The target was a hydrocarbon binding protein from Bacillaceae; the sequence shown may be only one domain of it. Structures and outcomes alike were computed, and no affinity was measured.

Target sequence: MENVESGEIEMEQHENIQQSEEKATKETPPAGGVPVFGYELLKNILLPELLGKEERNILYWAGRSLARKFPLSSTDELIHFFAEAGWGSLIIAEMNKNEMILELSSPLIDKRFELQENPTFGLEAGFIAEQVQNQRKCISETYETVKRKNKIQFTVQWDRKDETSTEKLA

Starting design: MAELIMAILELLDRLYEDFYEDQKKSLRFLERRARRRGASKKEEKFIELRRRRLEEFKKAIKSMRERLSKILERLRRRRRR

The starting design was a minibinder built mainly from two helices. In the model, helix 1 ran along the target's helical surface, with Leu4 and Ile8 on Leu50, Leu12 on Ile58, Leu15 on Ala62, and Phe19 among Trp61, Arg64, Ser65 and Arg68. Its far end reached Ile139. Helix 2 ran back the other way. Phe46 sat against the target's strands, Arg53 and Phe57 met Trp61, and Met64 and Leu68 came down near Leu51 and Leu50. The surface beneath was mostly greasy, but it carried charges, notably Glu54, Arg68 and Glu141.

## Step 1: R53M

R53M fell in the middle of helix 2. The binder's Arg53 packed on the target's Tyr60, Trp61 and Glu141, hydrogen-bonded to Tyr60 and formed a salt bridge with Glu141. R53M: probably a much worse binder, by prediction. The model could not place the variant reliably, so Met53 has no contacts to report. Methionine can fill space but carries no charge, so losing the partner for Glu141 probably mattered. The starting design stayed the template.

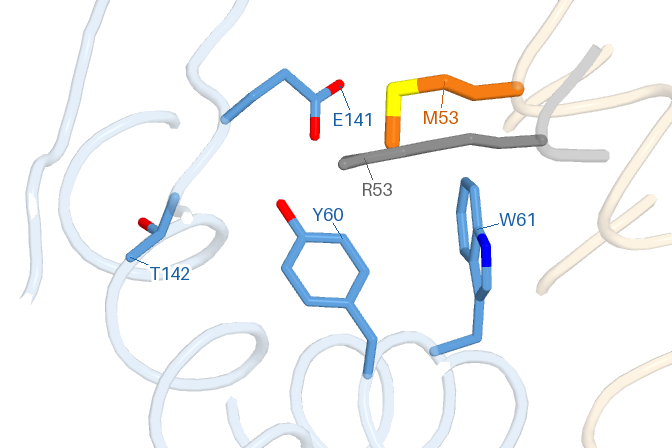
R53M, with the old side chain in gray, the new one in orange and the target's Tyr60, Trp61, Glu141 and Thr142 in blue. The close-ups each come from a single predicted structure, whose polar contacts are dashed; the description keeps to bonds found in a majority of the models.

## Step 2: F46H

Phe46, near the start of helix 2, packed on the target's Ile139, Glu141, Trp158 and Asp159. With F46H, the binder likely ranked alongside the template in predicted binding. His46 rested on Gln157 and Trp158 instead. Histidine is smaller and more polar, but it is still aromatic, which may be why this strand surface tolerated it. The mutation was not carried forward.

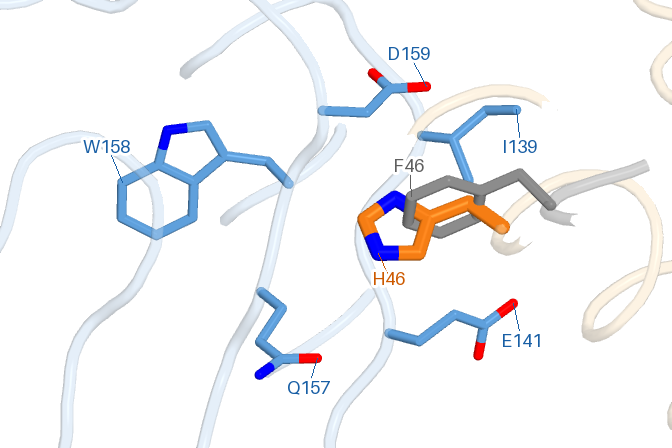
F46H beside the target's Ile139, Glu141, Gln157, Trp158 and Asp159.

## Step 3: E17A

Glu17 sat in helix 1 without any steady contact to the target. My guess is that E17A strengthens binding, since the predictions put it plainly ahead. Ala17 touched nothing on the target either. Elsewhere, the binder's Arg33 gained a salt bridge with the target's Asp162, while Glu43 came near that same aspartate, like charge facing like. These shifts don't clearly explain the gain. E17A was carried into the template.

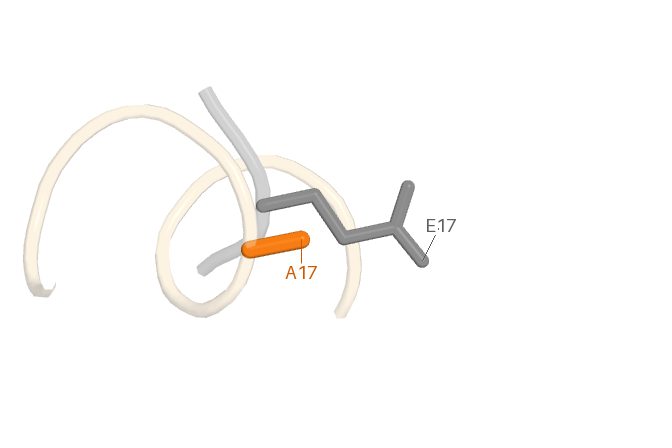
E17A in helix 1, with no target residue close enough to be drawn.

## Step 4: E43Q/F57V

Both mutations were in helix 2. Glu43 lay near the target's Asp159 and Asp162, an unfavorable pairing of negative charges, and Phe57 packed on Ile58 and Trp61. The likely effect of E43Q/F57V is that predicted binding gets much weaker. Neither new side chain had a dependable position in the model. Valine is much smaller than phenylalanine and not aromatic, so lost packing against Trp61 is a plausible cause, though the pair was not separated here. The template was unchanged.

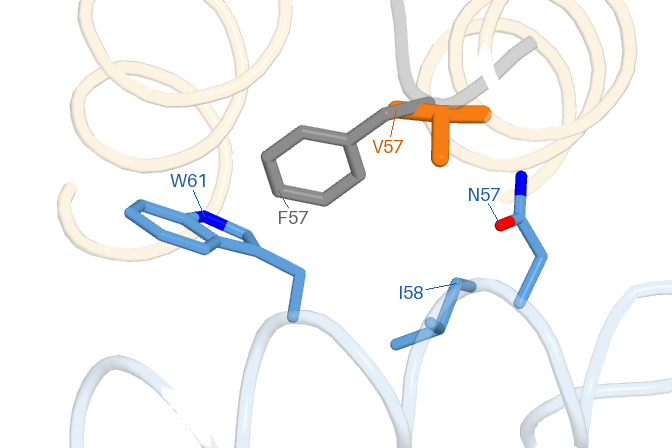
F57V, with the target's Asn57, Ile58 and Trp61.

## Step 5: L49D/A60E

Leu49 packed on the target's Glu141, and Ala60, further along helix 2, packed on Glu54 and Ile58. Predicted affinity following L49D/A60E turned out far lower. The model offered no trustworthy placement for the variant. Both mutations brought a negative charge to a spot beside a target glutamate, so repulsion is the likely reason, with no way to divide the blame. The template stood.

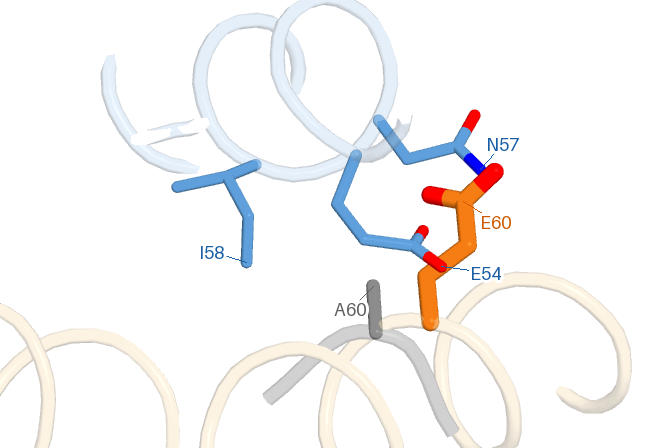
A60E laid onto the earlier design's pose, near the target's Glu54, Asn57 and Ile58.

## Step 6: R53V/M64Y

In the template, Arg53 packed on Tyr60 and Trp61, hydrogen-bonded to Tyr60 and to the backbone of Thr142, and kept its salt bridge with Glu141, despite the like charge of Arg56 nearby. Its own backbone also hydrogen-bonded to Trp61. Met64 packed on Leu51 and Glu54. R53V/M64Y: probably a far worse binder, on the computed ranking. Again no firm pose emerged. Valine, like the methionine tried earlier, cannot pair with Glu141; what the tyrosine contributed is unknown. Neither mutation was kept.

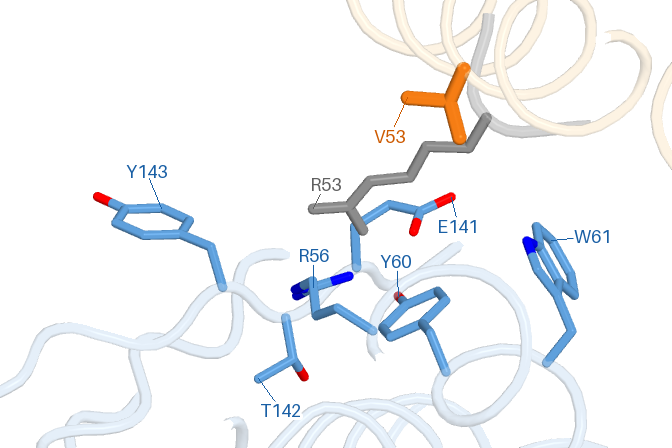
R53V laid onto the earlier design's pose, with the target's Arg56, Tyr60, Trp61, Glu141, Thr142 and Tyr143.

## Step 7: D22E

Asp22, in helix 1, made a salt bridge with the target's Arg68. With D22E, the binder likely ranked alongside the template as a predicted binder. Glu22 kept the salt bridge, and Ile5 picked up packing on Leu50. The negative charge was preserved, which probably explains why so little changed. The template kept its aspartate.

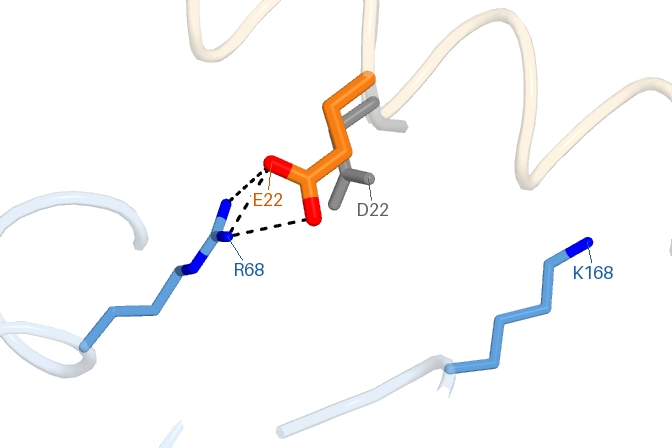
D22E, with the target's Arg68 and Lys168.

## Step 8: L30M/L49D

Leu30, toward the end of helix 1, packed on the target's Ile139, and Leu49 packed on Glu141. My guess is that L30M/L49D weakens binding severely, as the predictions had it. The variant's interface could not be modelled with confidence. Methionine is a mild substitute for leucine, whereas aspartate placed a negative charge by Glu141, so L49D is the likelier culprit, though not a proven one. The template stayed as it was.

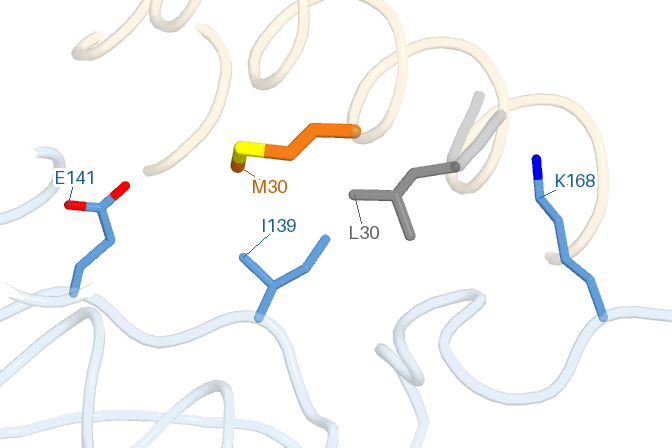
L30M, with the target's Ile139, Glu141 and Lys168.

## Step 9: F19H/A60S

Phe19 in helix 1 packed on the target's Trp61, Arg64, Ser65 and Arg68. Ala60 in helix 2 packed on Glu54 and Ile58. The likely effect of F19H/A60S is that predicted binding gets much stronger. His19 still packed on Trp61 and Arg64, and its side chain added hydrogen bonds to Ser65, Arg68 and the backbone of Trp61. Ser60 kept the old packing and hydrogen-bonded to Glu54 and Asn57. Asp22 lost its salt bridge with Arg68, while the backbone of Asp18 gained a hydrogen bond to that arginine. Adding polar bonds without giving up much packing probably helped, but the two mutations were never split. Both entered the template.

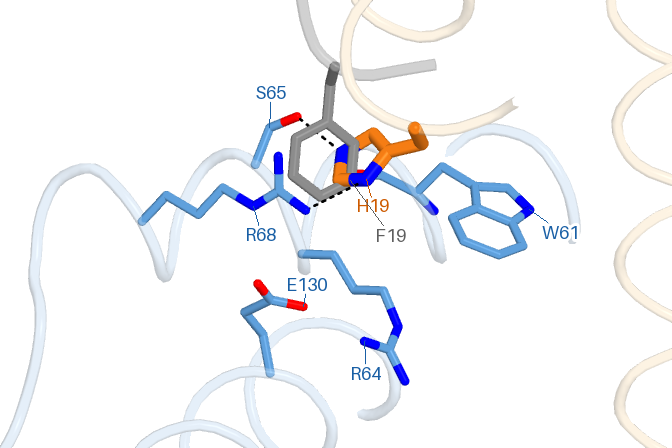
F19H, with the target's Trp61, Arg64, Ser65, Arg68 and Glu130.

## Step 10: S26Q/R67Y

Ser26 in helix 1 only grazed the target's Ile139. Arg67, late in helix 2, hydrogen-bonded through its side chain to the backbone of Leu50 and Leu51. Predicted affinity following S26Q/R67Y turned out lower. Gln26 did pack on Ile139, but Tyr67 made only slight contact with Leu50, and Ser63 lost its hydrogen bond to Glu54. The missing backbone bonds from Arg67 are the likely reason. Neither mutation was carried forward.

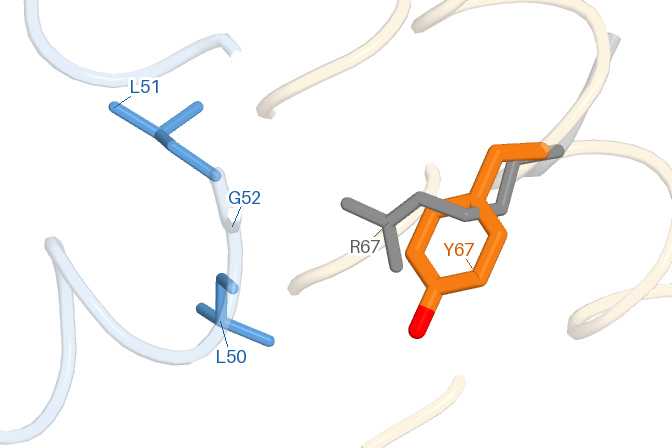
R67Y, with the target's Leu50, Leu51 and Gly52.

## Step 11: L12Y/E56D

Leu12 in helix 1 packed on the target's Ile58, and Glu56 in helix 2 was at the fringe near Asn57. L12Y/E56D: probably a worse binder, by prediction. Tyr12 packed on both Leu51 and Ile58, while Asp56 stayed at the fringe. Leu4 and Ile8, however, lost their packing on Leu50, and Leu15 moved from Ala62 to Trp61. The bulkier tyrosine may have disturbed its greasy neighbors. The template was unchanged.

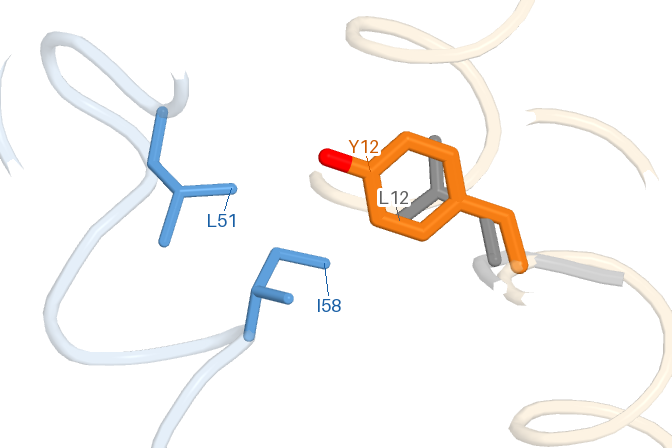
L12Y, with the target's Leu51 and Ile58.

## Step 12: S26Q/R50K

Ser26 again barely met the target's Ile139. Arg50 in helix 2 packed on Ile139 and Glu141 and formed a salt bridge with Glu141. With S26Q/R50K, the binder likely ranked above the template in predicted binding. Gln26 packed on Ile139, and Lys50 preserved both the packing and the salt bridge. The longer side chain at 26 is the clearer source of new contact, but the gain belongs to the pair. Both mutations joined the template.

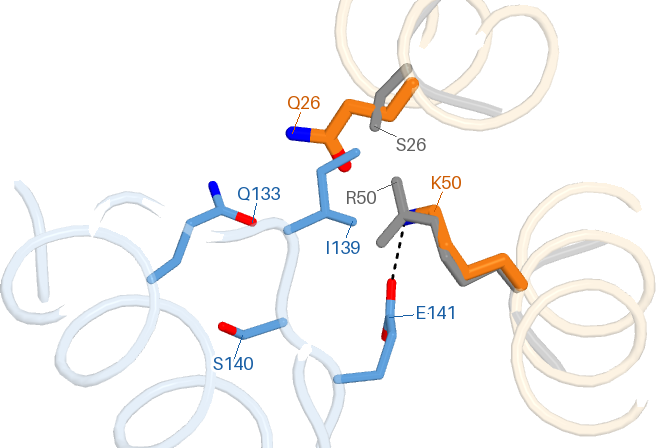
R50K and S26Q, with the target's Gln133, Ile139, Ser140 and Glu141.

## Step 13: F57I/R67Y

Phe57 packed on the target's Trp61, and Arg67 again held the backbone of Leu50 and Leu51 through its side chain. My guess is that F57I/R67Y weakens binding, as predicted. Ile57 still packed on Trp61, but Tyr67 had only faint contact with Glu49 and Leu50, and Met64 lost its packing on Ile58. Losing the hydrogen bonds at 67 is a likely cause; the loss of an aromatic ring at 57 may have added to it. The template kept Phe57 and Arg67.

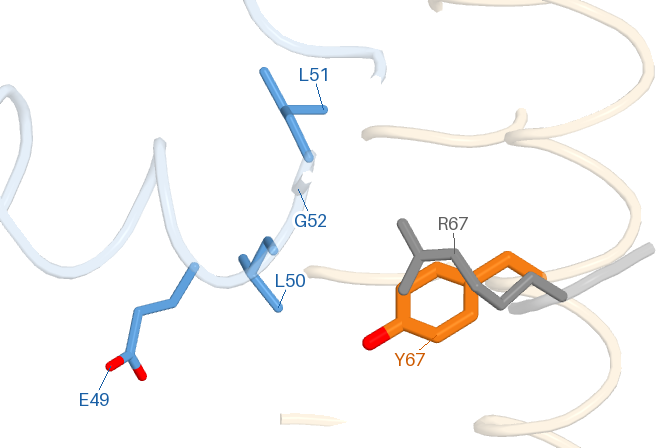
R67Y, with the target's Glu49, Leu50, Leu51 and Gly52.

## Step 14: L15S/H19Y

Both mutations were in helix 1. Leu15 packed on the target's Ala62. His19 packed on Trp61 and Arg64, with hydrogen bonds to Ser65, Arg68 and the backbone of Trp61. The likely effect of L15S/H19Y is that predicted binding gets much weaker. Ser15 touched Trp61 instead of Ala62. Tyr19 packed on Trp61, Arg64 and Arg68 but hydrogen-bonded only to Arg64. Less greasy surface at 15 and fewer polar bonds at 19 could each have contributed. Neither was kept.

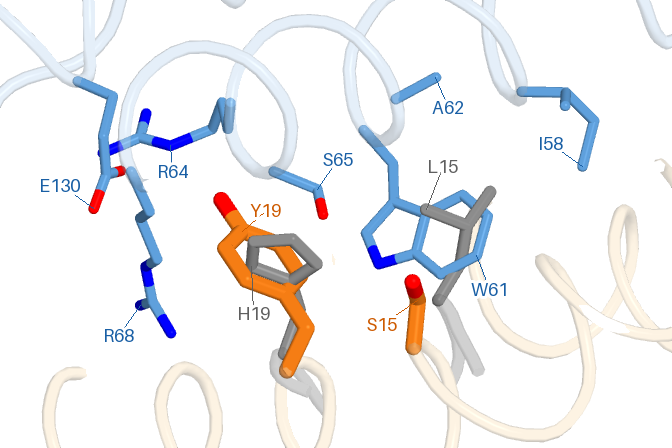
H19Y and L15S, with the target's Ile58, Trp61, Ala62, Arg64, Ser65, Arg68 and Glu130.

## Step 15: E43Q/R81Q

Glu43 sat near the target's Asp159, like charge against like, and Arg81, at the binder's very end, had no steady contact. Predicted affinity following E43Q/R81Q turned out unchanged. Gln43 was at the edge of Asp159's reach, and Gln81 touched nothing. Removing a repulsion at the rim apparently counted for little. The template was not altered.

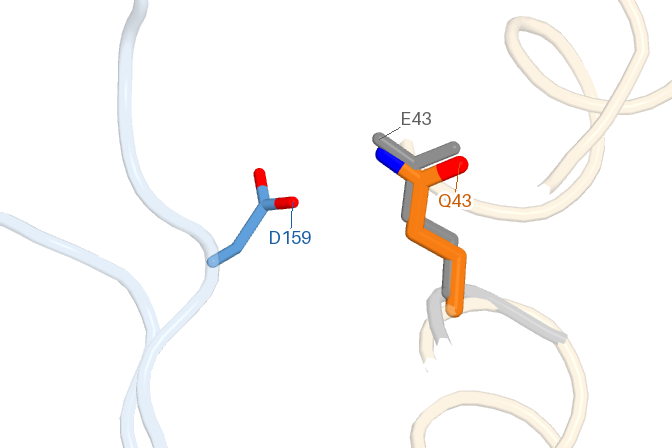
E43Q, with the target's Asp159.

The best design overall was therefore the template from step 12, carrying E17A, F19H, S26Q, R50K and A60S. It was predicted to be a far better binder than the starting design.

Final design: MAELIMAILELLDRLYADHYEDQKKQLRFLERRARRRGASKKEEKFIELKRRRLEEFKKSIKSMRERLSKILERLRRRRRR

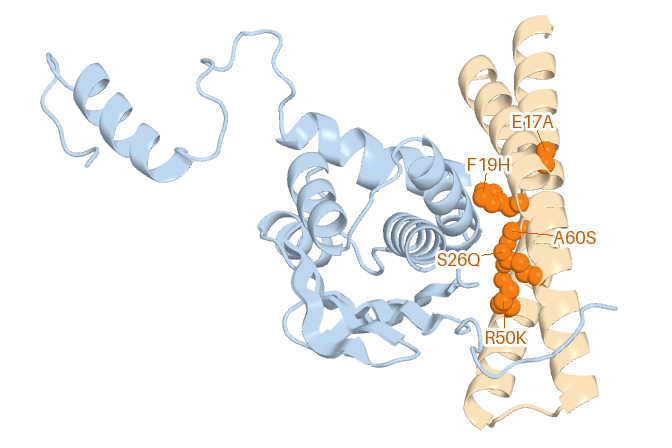
The whole final complex, with the target in pale blue, the binder in pale orange and the side chains that differ from the start as orange spheres.

## What this target wants from a binder

The predictions favor a binder that covers the greasy helical surface and answers its charges precisely. Position 53 wants arginine, facing Tyr60, Trp61 and Glu141: methionine alone failed badly in the predictions, and so did valine alongside another mutation. Position 50 accepts arginine or lysine, either of which can pair with Glu141. Position 49 should stay greasy; aspartate there coincided with a severe predicted loss twice, each time with a companion.

Position 57 favors phenylalanine against Trp61, since valine and isoleucine both appeared in weaker pairs. Leucine looks the safer choice at 12 and 15, though those replacements were also tested in pairs. Arginine at 67 seems worth keeping for its hold on the backbone of Leu50 and Leu51; tyrosine accompanied a loss both times.

Histidine at 19 and serine at 60 arrived together with a large predicted gain, and suit places where packing and hydrogen bonding meet. Glutamine at 26 offers reach toward Ile139, though it helped only in one of its two pairings. Positions 22, 43 and 46 look more forgiving of the changes tried, and the gain from alanine at 17 remains unexplained by contacts. Above all, avoid negative charge near Glu54 and Glu141, and avoid trading a well-placed polar group for bulk alone.